User: The target is a polymerase beta nucleotidyltransferase domain-containing protein from Bacteroidales.

Target sequence: MYGLSDTVITDICSVFRSFPNIDKVLIFGSRAKGTYSEGSDIDLAAVGENITFNQLMDINIQIEDLGLLYKVDVVDYNKNVGTPIGEHIDRVGLLFYEKQ

Starting antibody Fv, numbered sequentially along each chain: VH: QVQLVESGAEVKKPGSSVKVSCKASGGSLDGAIISWVRQAPGRGLEWMGRFVPKFEIANYAQNFPGRVTITADKSTSTVYMELRSLTSDDTAVYYCARTELETKKQVWGQGTMVTVSS VL: AIRMTQSPSTLSASVGDRVTITCRASQTVNKNLAWYQQKPGKAPKLLIYDASKLQSGVPSRFSGSGSGTEFTLTISSLQPDDFATYYCQQTYGGDDITFGQGTRLEIK

Here is the predicted structure of the unmutated complex.
């Protein structure tokens, strides 16, 4: 899915699961559009209440600690509403993770 | 062309809630954002929130803390806005608007008058 | 919240005049600004998005300019159909999307 193995997806989702204020994560960019190459970035937008800068930093550190072969970028969805990136996410984004 | 038809006018008592519907015809809810905007008589426009049907994500204006819920029923192409704990300051016309993500084409409902009085 | 202040509050002008309405933001909104027209008893109509992009079907006499904190809507030659109230809206702020207070354009 998105050109990623089930293991990669599961490992990334396990990071988000540890943050109960994150309700959803959307994937956008080339992997959401289907225009990715093997080494394309993983562009993610976290949807949740009161996501702080420190929390985003912590998420990025935990994802880096997974040792994946991909660059993973995580942005705050709500802070990007109405911006060019936010409009891109709304247009092409796909559900990547949903809190159960 | 997509058209938006809102529910009829309502008269409400203070402390109650109101749920306004916005039905889209001639197109799907997907590929667009639904926004809610209100206007008190003789006053300006006030953004209340938006809903992204594809993801079921809502964003709410800061000046309605905990009072607004926006939901949708995709099977009927209808978006709902519920405003709770009504006061007379909530007397207004409530508009829904649909903005196409790819084209920025925008259509508006006809407005729903909500009157809050004892 | 990002405050949007329009000037003037009311403007009287004659058919054929060039009209300029100003919108000022309390902090930068980059180019994330829209202009709306509203006639009495009607829903608002989007005229300009992204500060300067003309919405489909809007007459070319309407134009928008500005970025950051200062924005203008210009009607190059006022027509009778342009009698309305005009609102700016910033769309930069996520859950902090706000309108200006409006400018009522009256035909002399």
């Amino acid at each position: 899915m998105y050109g990623l193995s089930d293991t990669v997806i599961t490992d990334i989702c396990s990071v988000f699961r540890s943050f109960p204020n994150i309700d959803k994560v959307l994937i956008f960019g080339s992997r959401a559009k289907g225009t990715y190459s093997e080494g394309s970035d993983i562009d993610l937008a976290a949807v949740g209440e009161n996501i702080t800068f420190n929390q985003l930093m912590d998420i990025n550190i935990q994802i880096e600690d997974l040792g994946l072969l991909y660059k993973v970028d995580v942005v705050d969805y709500n802070k990007n509403v109405g911006t060019p990136i936010g409009e891109h996410i709304d247009r092409v984004g796909l559900l990547f993770y949903e809190k159960q | 062309q997509v058209q938006l038809v809102e529910s009829g006018a309502e008269v409400k008592k203070p402390g109650s809630s109101v749920k306004v519907s916005c039905k889209a015809s001639g197109g799907s809810l997907d590929g667009a954002i639904i926004s809610w905007v209100r206007q008190a008589p003789g006053r300006g426009l006030e953004w209340m929130g938006r809903f992204v049907p594809k993801f079921e994500i809502a964003n709410y204006a800061q000046n309605f803390p905990g009072r607004v819920t926006i939901t949708a029923d995709k099977s009927t192409s209808t978006v709902y806005m519920e405003l709770r704990s009504l006061t007379s300051d909530d007397t207004a016309v409530y508009y829904c608007a649909r903005t196409e993500l790819e084209t920025k084409k925008q259509v508006w409902g006809q407005g729903t008058m909500v009157t809050v009085s004892s | 919240a990002i405050r949007m202040t329009q000037s003037p509050s009311t403007l009287s002008a004659s058919v054929g005049d060039r009209v300029t309405i100003t919108c000022r933001a309390s902090q930068t909104v980059n180019k994330n600004l829209a202009w709306y027209q509203q006639k009495p008893g009607k829903a608002p109509k989007l005229l300009i998005y992204d500060a300067s992009k003309l919405q489909s079907g809007v007459p070319s006499r309407f134009s928008g300019s500005g970025s950051g904190t200062e924005f203008t809507l210009t009607i190059s030659s006022l027509q009778p159909d342009d009698f309305a109230t005009y609102y700016c809206q910033q769309t930069y702020g996520g859950d902090d999307i706000t309108f200006g207070q409006g400018t009522r354009l009256e035909i002399k």

Model: Every structure and binding outcome discussed here is computed rather than measured.

User: Do heavy-chain F55→Y and light-chain Y92→W together make a better or a worse binder?

Model: A far worse binder, by prediction. Heavy-chain F55, in CDR-H2, rests against target L26, D90, G93 and L94, and its backbone hydrogen-bonds to K24. Light-chain Y92, in CDR-L3, only grazes target V81 and T83. The candidate cannot be placed reliably, so its new contacts are unknown. Both replacements add bulk, but either could be responsible.

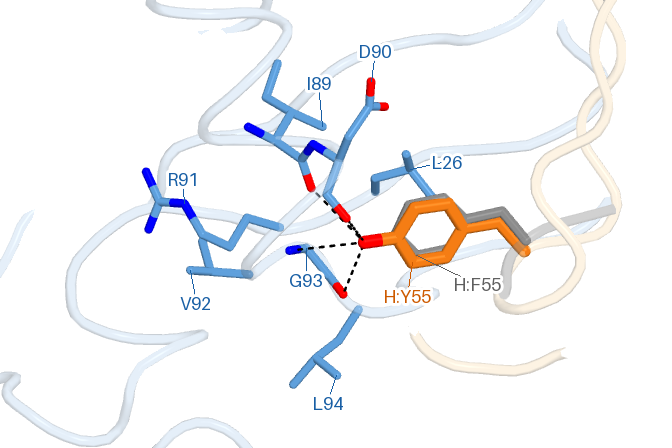
Heavy-chain F55→Y near target L26, D90, G93 and L94, with the old side chain gray, the new one orange and target residues blue. Here and below, any dashes link polar atoms that lie close in one sampled model; the discussion ignores those that don't recur across predictions.

User: Up, down or flat: how does heavy-chain R50→E affect binding?

Model: Sharply down in the prediction, with no dependable pose. Heavy-chain R50, in CDR-H2, forms a salt bridge with target D90, hydrogen-bonds to Y77 and leans on V81. Glutamate reverses the charge, probably turning attraction to D90 into repulsion.

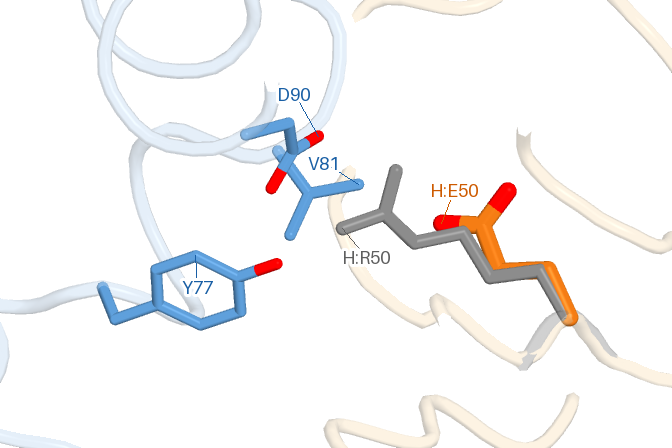
Heavy-chain R50→E laid onto the earlier pose, with target Y77, V81 and D90.

User: Any binding benefit from heavy-chain I33→T?

Model: Yes, a predicted benefit, and this candidate becomes the running best. In CDR-H1, the isoleucine presses against target D90, whereas threonine only brushes it. A smaller, polar side chain may be a more comfortable neighbor for that carboxylate, though no new hydrogen bond appears.

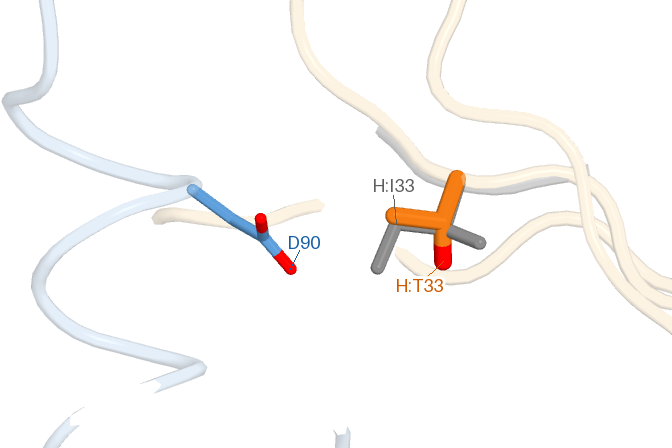
Heavy-chain I33→T beside target D90.

User: True or false: heavy-chain R50→S with F55→L makes a weaker binder.

Model: True, it is predicted to be much weaker. Serine gives up the arginine's contacts with target Y77, V81 and D90. Leucine still meets L26 and G93 and reaches I89, but leaves D90 and L94. Heavy-chain V52 settles against D90, while heavy-chain K54 loses its hydrogen bond to that residue's backbone. Both shorter side chains surrender contacts, so the blame cannot be divided.

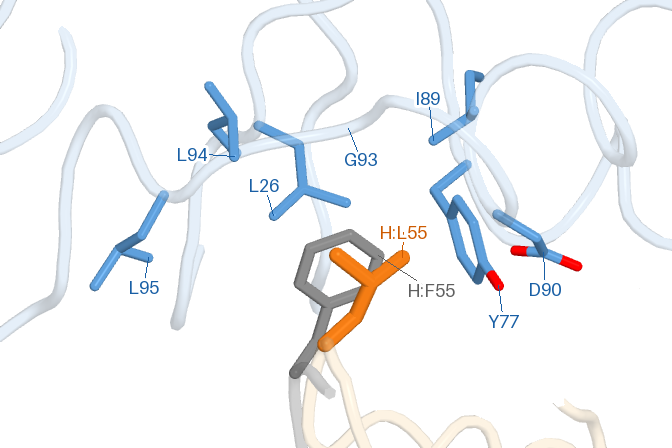
Heavy-chain F55→L among target L26, I89, D90, G93 and L94.

User: Is the binder better or worse with heavy-chain E56→T and I57→E?

Model: Much worse, as modelled, and its placement is uncertain. In the running best, the backbone of heavy-chain E56 hydrogen-bonds to target K24, and its CDR-H2 neighbor I57 lies against K24, V47 and Y77. Threonine could in principle keep a backbone bond, so I suspect the charge placed against V47 and Y77, but neither replacement is isolated.

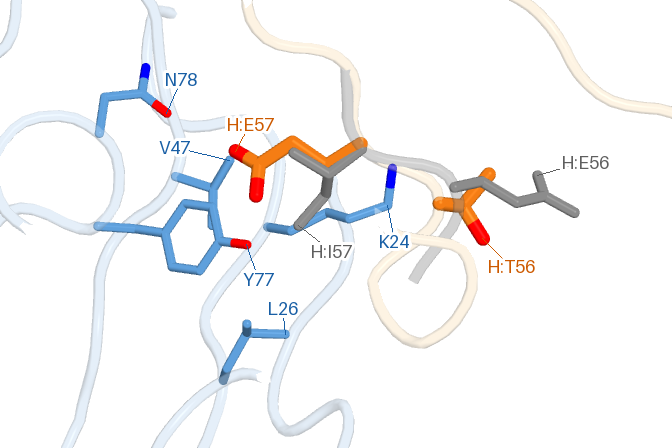
Heavy-chain E56→T and I57→E laid onto the earlier pose, with target K24, V47 and Y77.

User: Does heavy-chain F55→Q send binding up, down or neither?

Model: Predicted binding goes far down. Glutamine keeps most of the ring's contacts and adds hydrogen bonds to the backbone of target I89, D90 and G93. However, it loses L94, and heavy-chain K54 loses its bonds to the D90 and G93 backbone. The new polar contacts apparently cannot make up for the nonpolar ring and the lysine's hold.

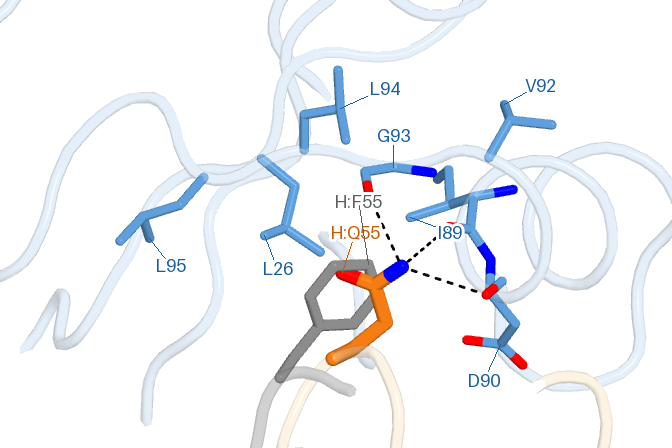
Heavy-chain F55→Q among target L26, I89, D90, G93 and L94.

User: Is there any benefit from heavy-chain I57→Y?

Model: None. It is a large predicted liability, and no trustworthy pose emerges. Isoleucine fits against target K24, V47 and Y77, where a longer, rigid ring may lack room. Taken with the glutamate candidate, this suggests a preference for a compact hydrocarbon side chain.

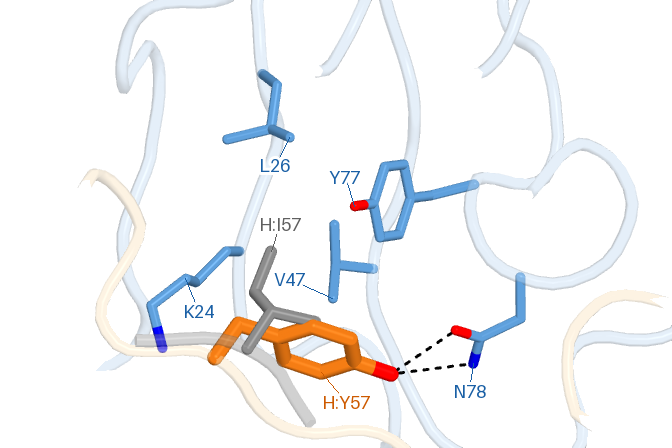
Heavy-chain I57→Y near target K24, V47 and Y77.

User: True or false: heavy-chain T33→V plus E100→D weakens binding.

Model: True, it is computed to be weaker. Valine grazes target D90 just as threonine does, and neither acidic residue at CDR-H3 position 100 holds on to the target. Heavy-chain E56 loses its backbone bond to K24. The threonine's hydroxyl may matter, or the shorter aspartate may shift its loop; the contacts do not settle it.

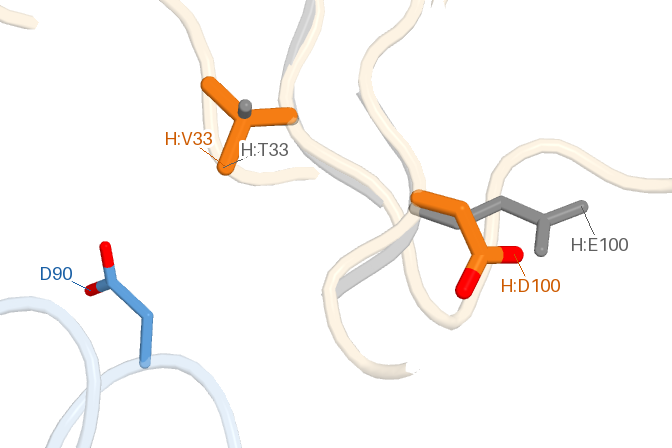
Heavy-chain T33→V and E100→D, with target D90.

User: Do heavy-chain R50→F and V52→I, with light-chain Y92→D, give a better or a worse binder?

Model: A far worse one in the prediction, without a reliable pose. Heavy-chain V52 only skims target Y77 and D90, and light-chain Y92 skims K79, V81 and T83. Phenylalanine cannot supply the arginine's salt bridge to D90, which makes it the likeliest cause, although the other replacements may contribute.

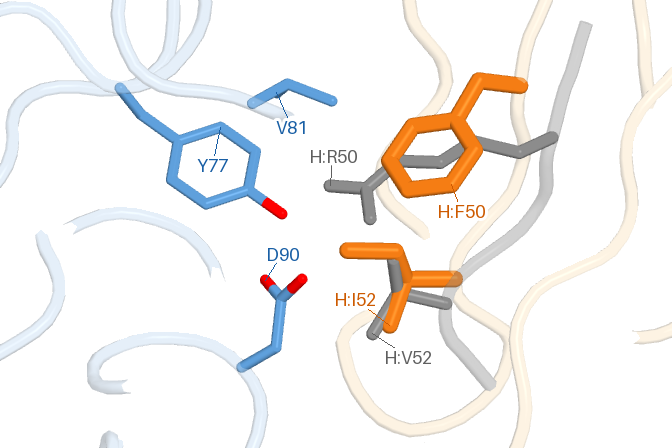
Heavy-chain R50→F and V52→I near target Y77, V81 and D90.

User: Up, down or flat for heavy-chain N59→Y?

Model: Steeply down, as computed. This CDR-H2 asparagine hydrogen-bonds to target N78. Tyrosine instead lies against Y77 and N78, and light-chain G94 gains a backbone bond to N78. Meanwhile, heavy-chain R50 loses its Y77 bond and D90 salt bridge, and heavy-chain K54 loses its D90 backbone bond. The ring seems to win local contact by disturbing more valuable interactions.

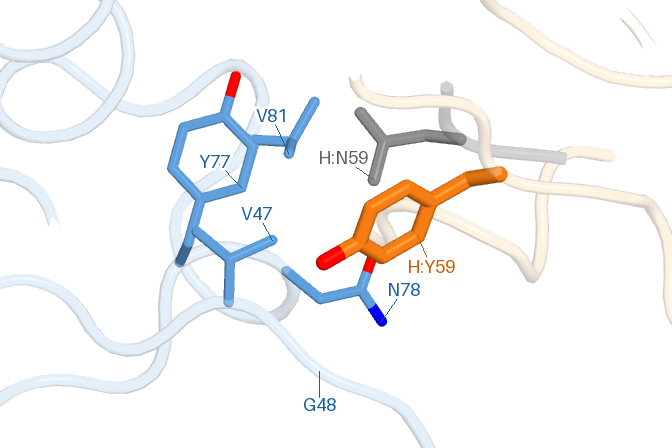
Heavy-chain N59→Y near target Y77, N78 and V81.

User: Any binding benefit from heavy-chain L101→Y with E102→R?

Model: None; the pair is a major predicted liability, and the complex cannot be modelled with confidence. In CDR-H3, L101 rests on target D90 and R91, and E102 lies along R91. Tyrosine may crowd that helix, and arginine would bring a positive charge next to R91. Either could do the damage.

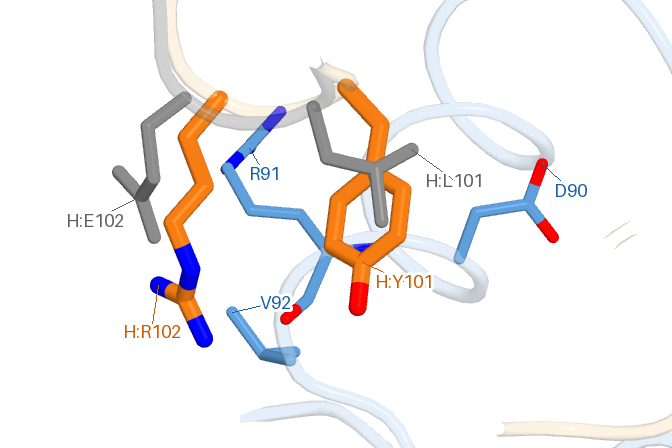
Heavy-chain L101→Y and E102→R laid onto the earlier pose, with target D90 and R91.

User: True or false: heavy-chain F55→L with light-chain T91→D and G94→D makes a weaker binder.

Model: True, predicted binding is far weaker. In the running best, CDR-L3 holds a target loop: T91 touches G82 and hydrogen-bonds to its backbone, while G94 bonds backbone to backbone with V81. The candidate docks differently. Heavy-chain L55 meets target M57, N60 and I61, light-chain D94 brushes target F53, and light-chain D91 has no lasting partner. Altering both contact regions at once may be what dislodges the pose.

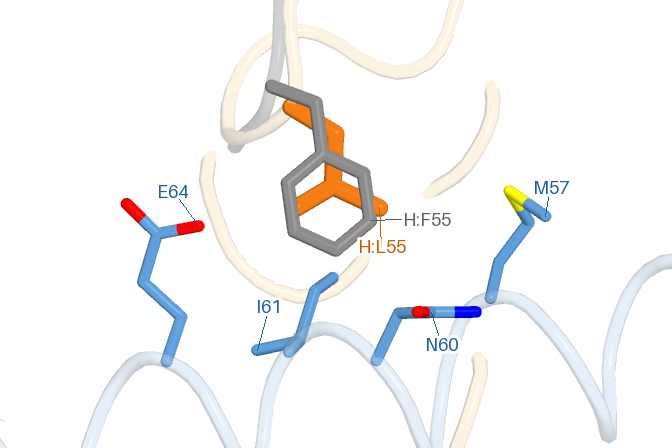
Heavy-chain F55→L, with the earlier binder laid onto this candidate's pose, near target M57, N60 and I61.

User: Better or worse with heavy-chain F55→K?

Model: Far worse, according to the prediction, which finds no convincing placement. Lysine would put a flexible, charged side chain where the ring covers target L26 and L94. As with glutamine, a polar end appears poorly suited to this nonpolar patch.

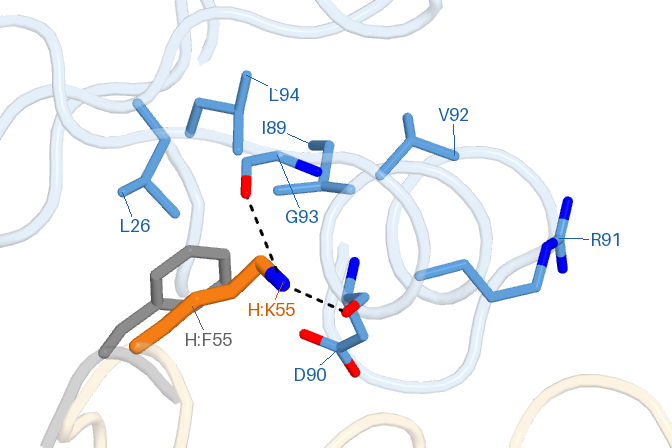
Heavy-chain F55→K near target L26, D90, G93 and L94.

User: Is binding up, down or flat with heavy-chain E102→Q?

Model: Down by a large predicted margin, with the pose left uncertain. Glutamine keeps nearly the same shape but removes the negative charge beside target R91. The glutamate shows no salt bridge, yet this result and the arginine candidate both suggest that its charge matters.

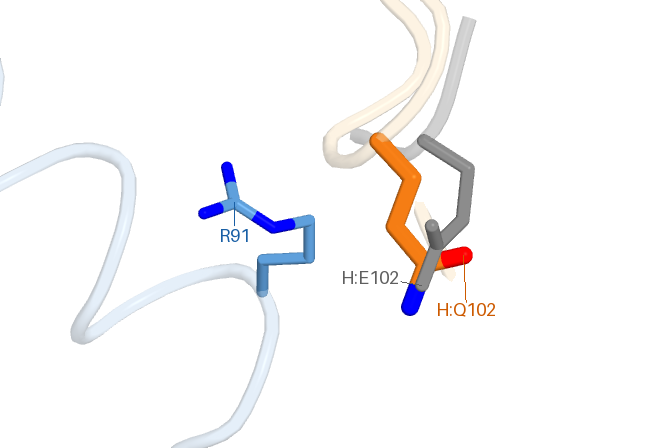
Heavy-chain E102→Q laid onto the earlier pose, beside target R91.

User: Any benefit from heavy-chain G31→S with light-chain T91→K and I97→H?

Model: Yes, a predicted benefit, and all three carry into the running best. Heavy-chain position 31, in CDR-H1, stays clear of the target. Light-chain K91 gives up the threonine's bond to target G82 and only skims V81 and G82, while H97 begins to touch V81, which isoleucine does not. Light-chain G93 and G94 gain backbone-to-backbone bonds with target V81 and N78 respectively, although heavy-chain I57 leaves K24. CDR-L3 may be better seated, but no single replacement can take the credit.

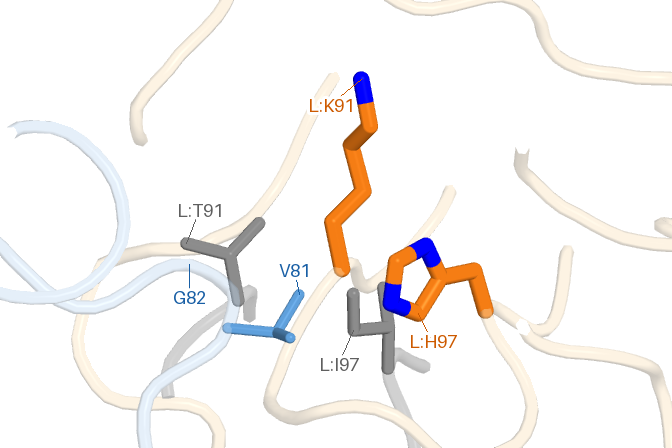
Light-chain T91→K and I97→H beside target V81 and G82.

User: True or false: heavy-chain F55→Y with light-chain N32→L and G93→T weakens binding.

Model: True, and the predicted loss is large. Tyrosine keeps the ring's contacts and adds a bond to the backbone of target G93, but heavy-chain K54 loses its D90 backbone bond. In CDR-L1, leucine trades the asparagine's bond to the G82 backbone for contact with G82 and T83. Light-chain T93 loses the glycine's backbone bond to V81. These lost bonds may outweigh the gains, though their shares are unknown.

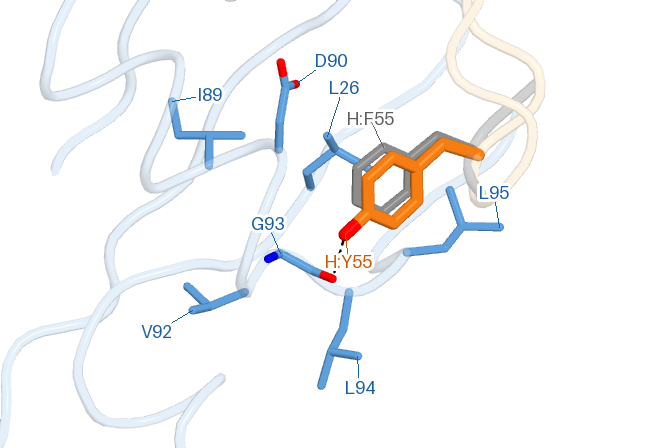
Heavy-chain F55→Y among target L26, D90, G93 and L94.

User: Does heavy-chain N59→K make a better or a worse binder?

Model: A much worse binder, as modelled. Lysine loses the hydrogen bond to target N78 and finds no substitute. Heavy-chain F55 regains its backbone bond to K24, but heavy-chain K54 again lets go of the D90 backbone. Like tyrosine, lysine may be too long for a spot that suits a short amide.

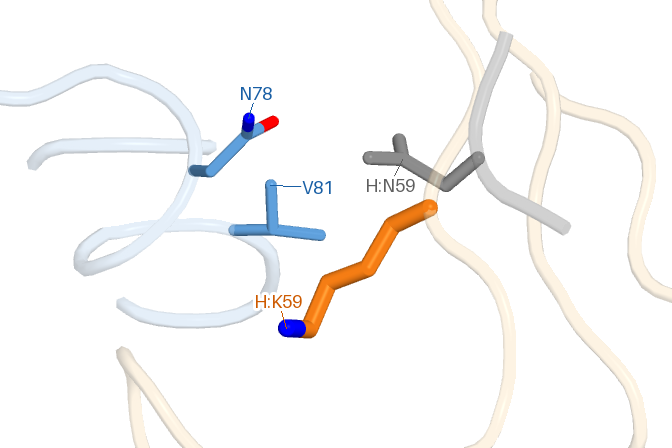
Heavy-chain N59→K near target N78 and V81.

User: Up, down or flat with light-chain Y92→Q and H97→F?

Model: Up in the prediction, making this the running best. Glutamine grazes target V81 much as tyrosine does, while phenylalanine turns the histidine's light touch into close contact with V81 and G82. Heavy-chain L101 gains contact with R91, and light-chain N32 loses its G82 bond. A nonpolar ring against valine plausibly explains the gain, though the two replacements are not separated.

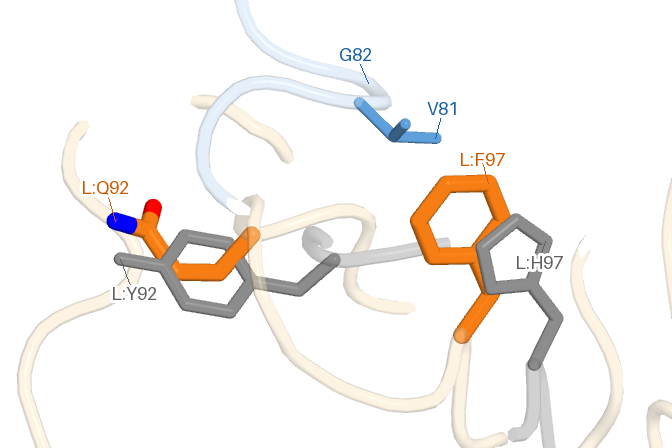
Light-chain Y92→Q and H97→F beside target V81 and G82.

User: Which design is best overall, and what does this target want?

Model: That last candidate is best, with a confidently modelled interface and far better predicted binding than the start. It carries heavy-chain G31→S and I33→T, and light-chain T91→K, Y92→Q and I97→F.

Final sequence: VH: QVQLVESGAEVKKPGSSVKVSCKASGGSLDSATISWVRQAPGRGLEWMGRFVPKFEIANYAQNFPGRVTITADKSTSTVYMELRSLTSDDTAVYYCARTELETKKQVWGQGTMVTVSS VL: AIRMTQSPSTLSASVGDRVTITCRASQTVNKNLAWYQQKPGKAPKLLIYDASKLQSGVPSRFSGSGSGTEFTLTISSLQPDDFATYYCQQKQGGDDFTFGQGTRLEIK

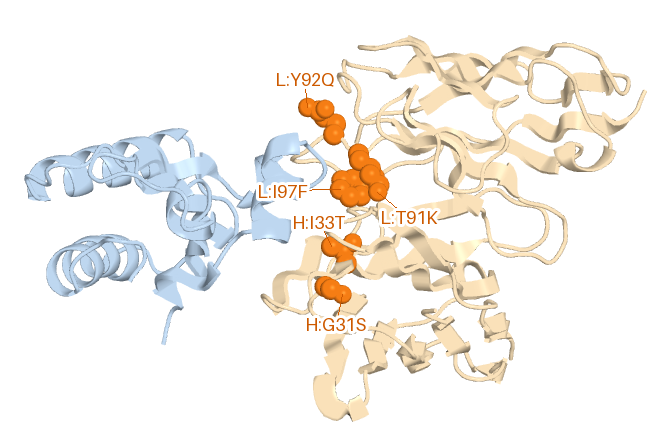
The whole final complex, with the target pale blue, the binder pale orange and side chains that differ from the start as orange spheres.

The predictions favor keeping the CDR-H2 core: heavy-chain R50 as a positive partner for target D90, K54 bonding to the D90 and R91 backbone, and the plain ring of F55 over L26 and L94. They also favor compact, nonpolar heavy-chain I57 against target V47 and Y77, and the short amide of N59 facing N78. Along the target helix, the best design keeps heavy-chain L101 and acidic E102 against R91, and K104 paired with E87.

The predicted gains come around that core, from a small polar residue at heavy-chain position 33 and from CDR-L3 combinations that bring a nonpolar ring to target V81 and G82 and a glycine backbone to N78. The predictions argue against removing the charge at heavy-chain 50 or 102, putting polar ends at 55, or enlarging 57 or 59, and against any new contact that costs heavy-chain R50 or K54 its hold on target D90.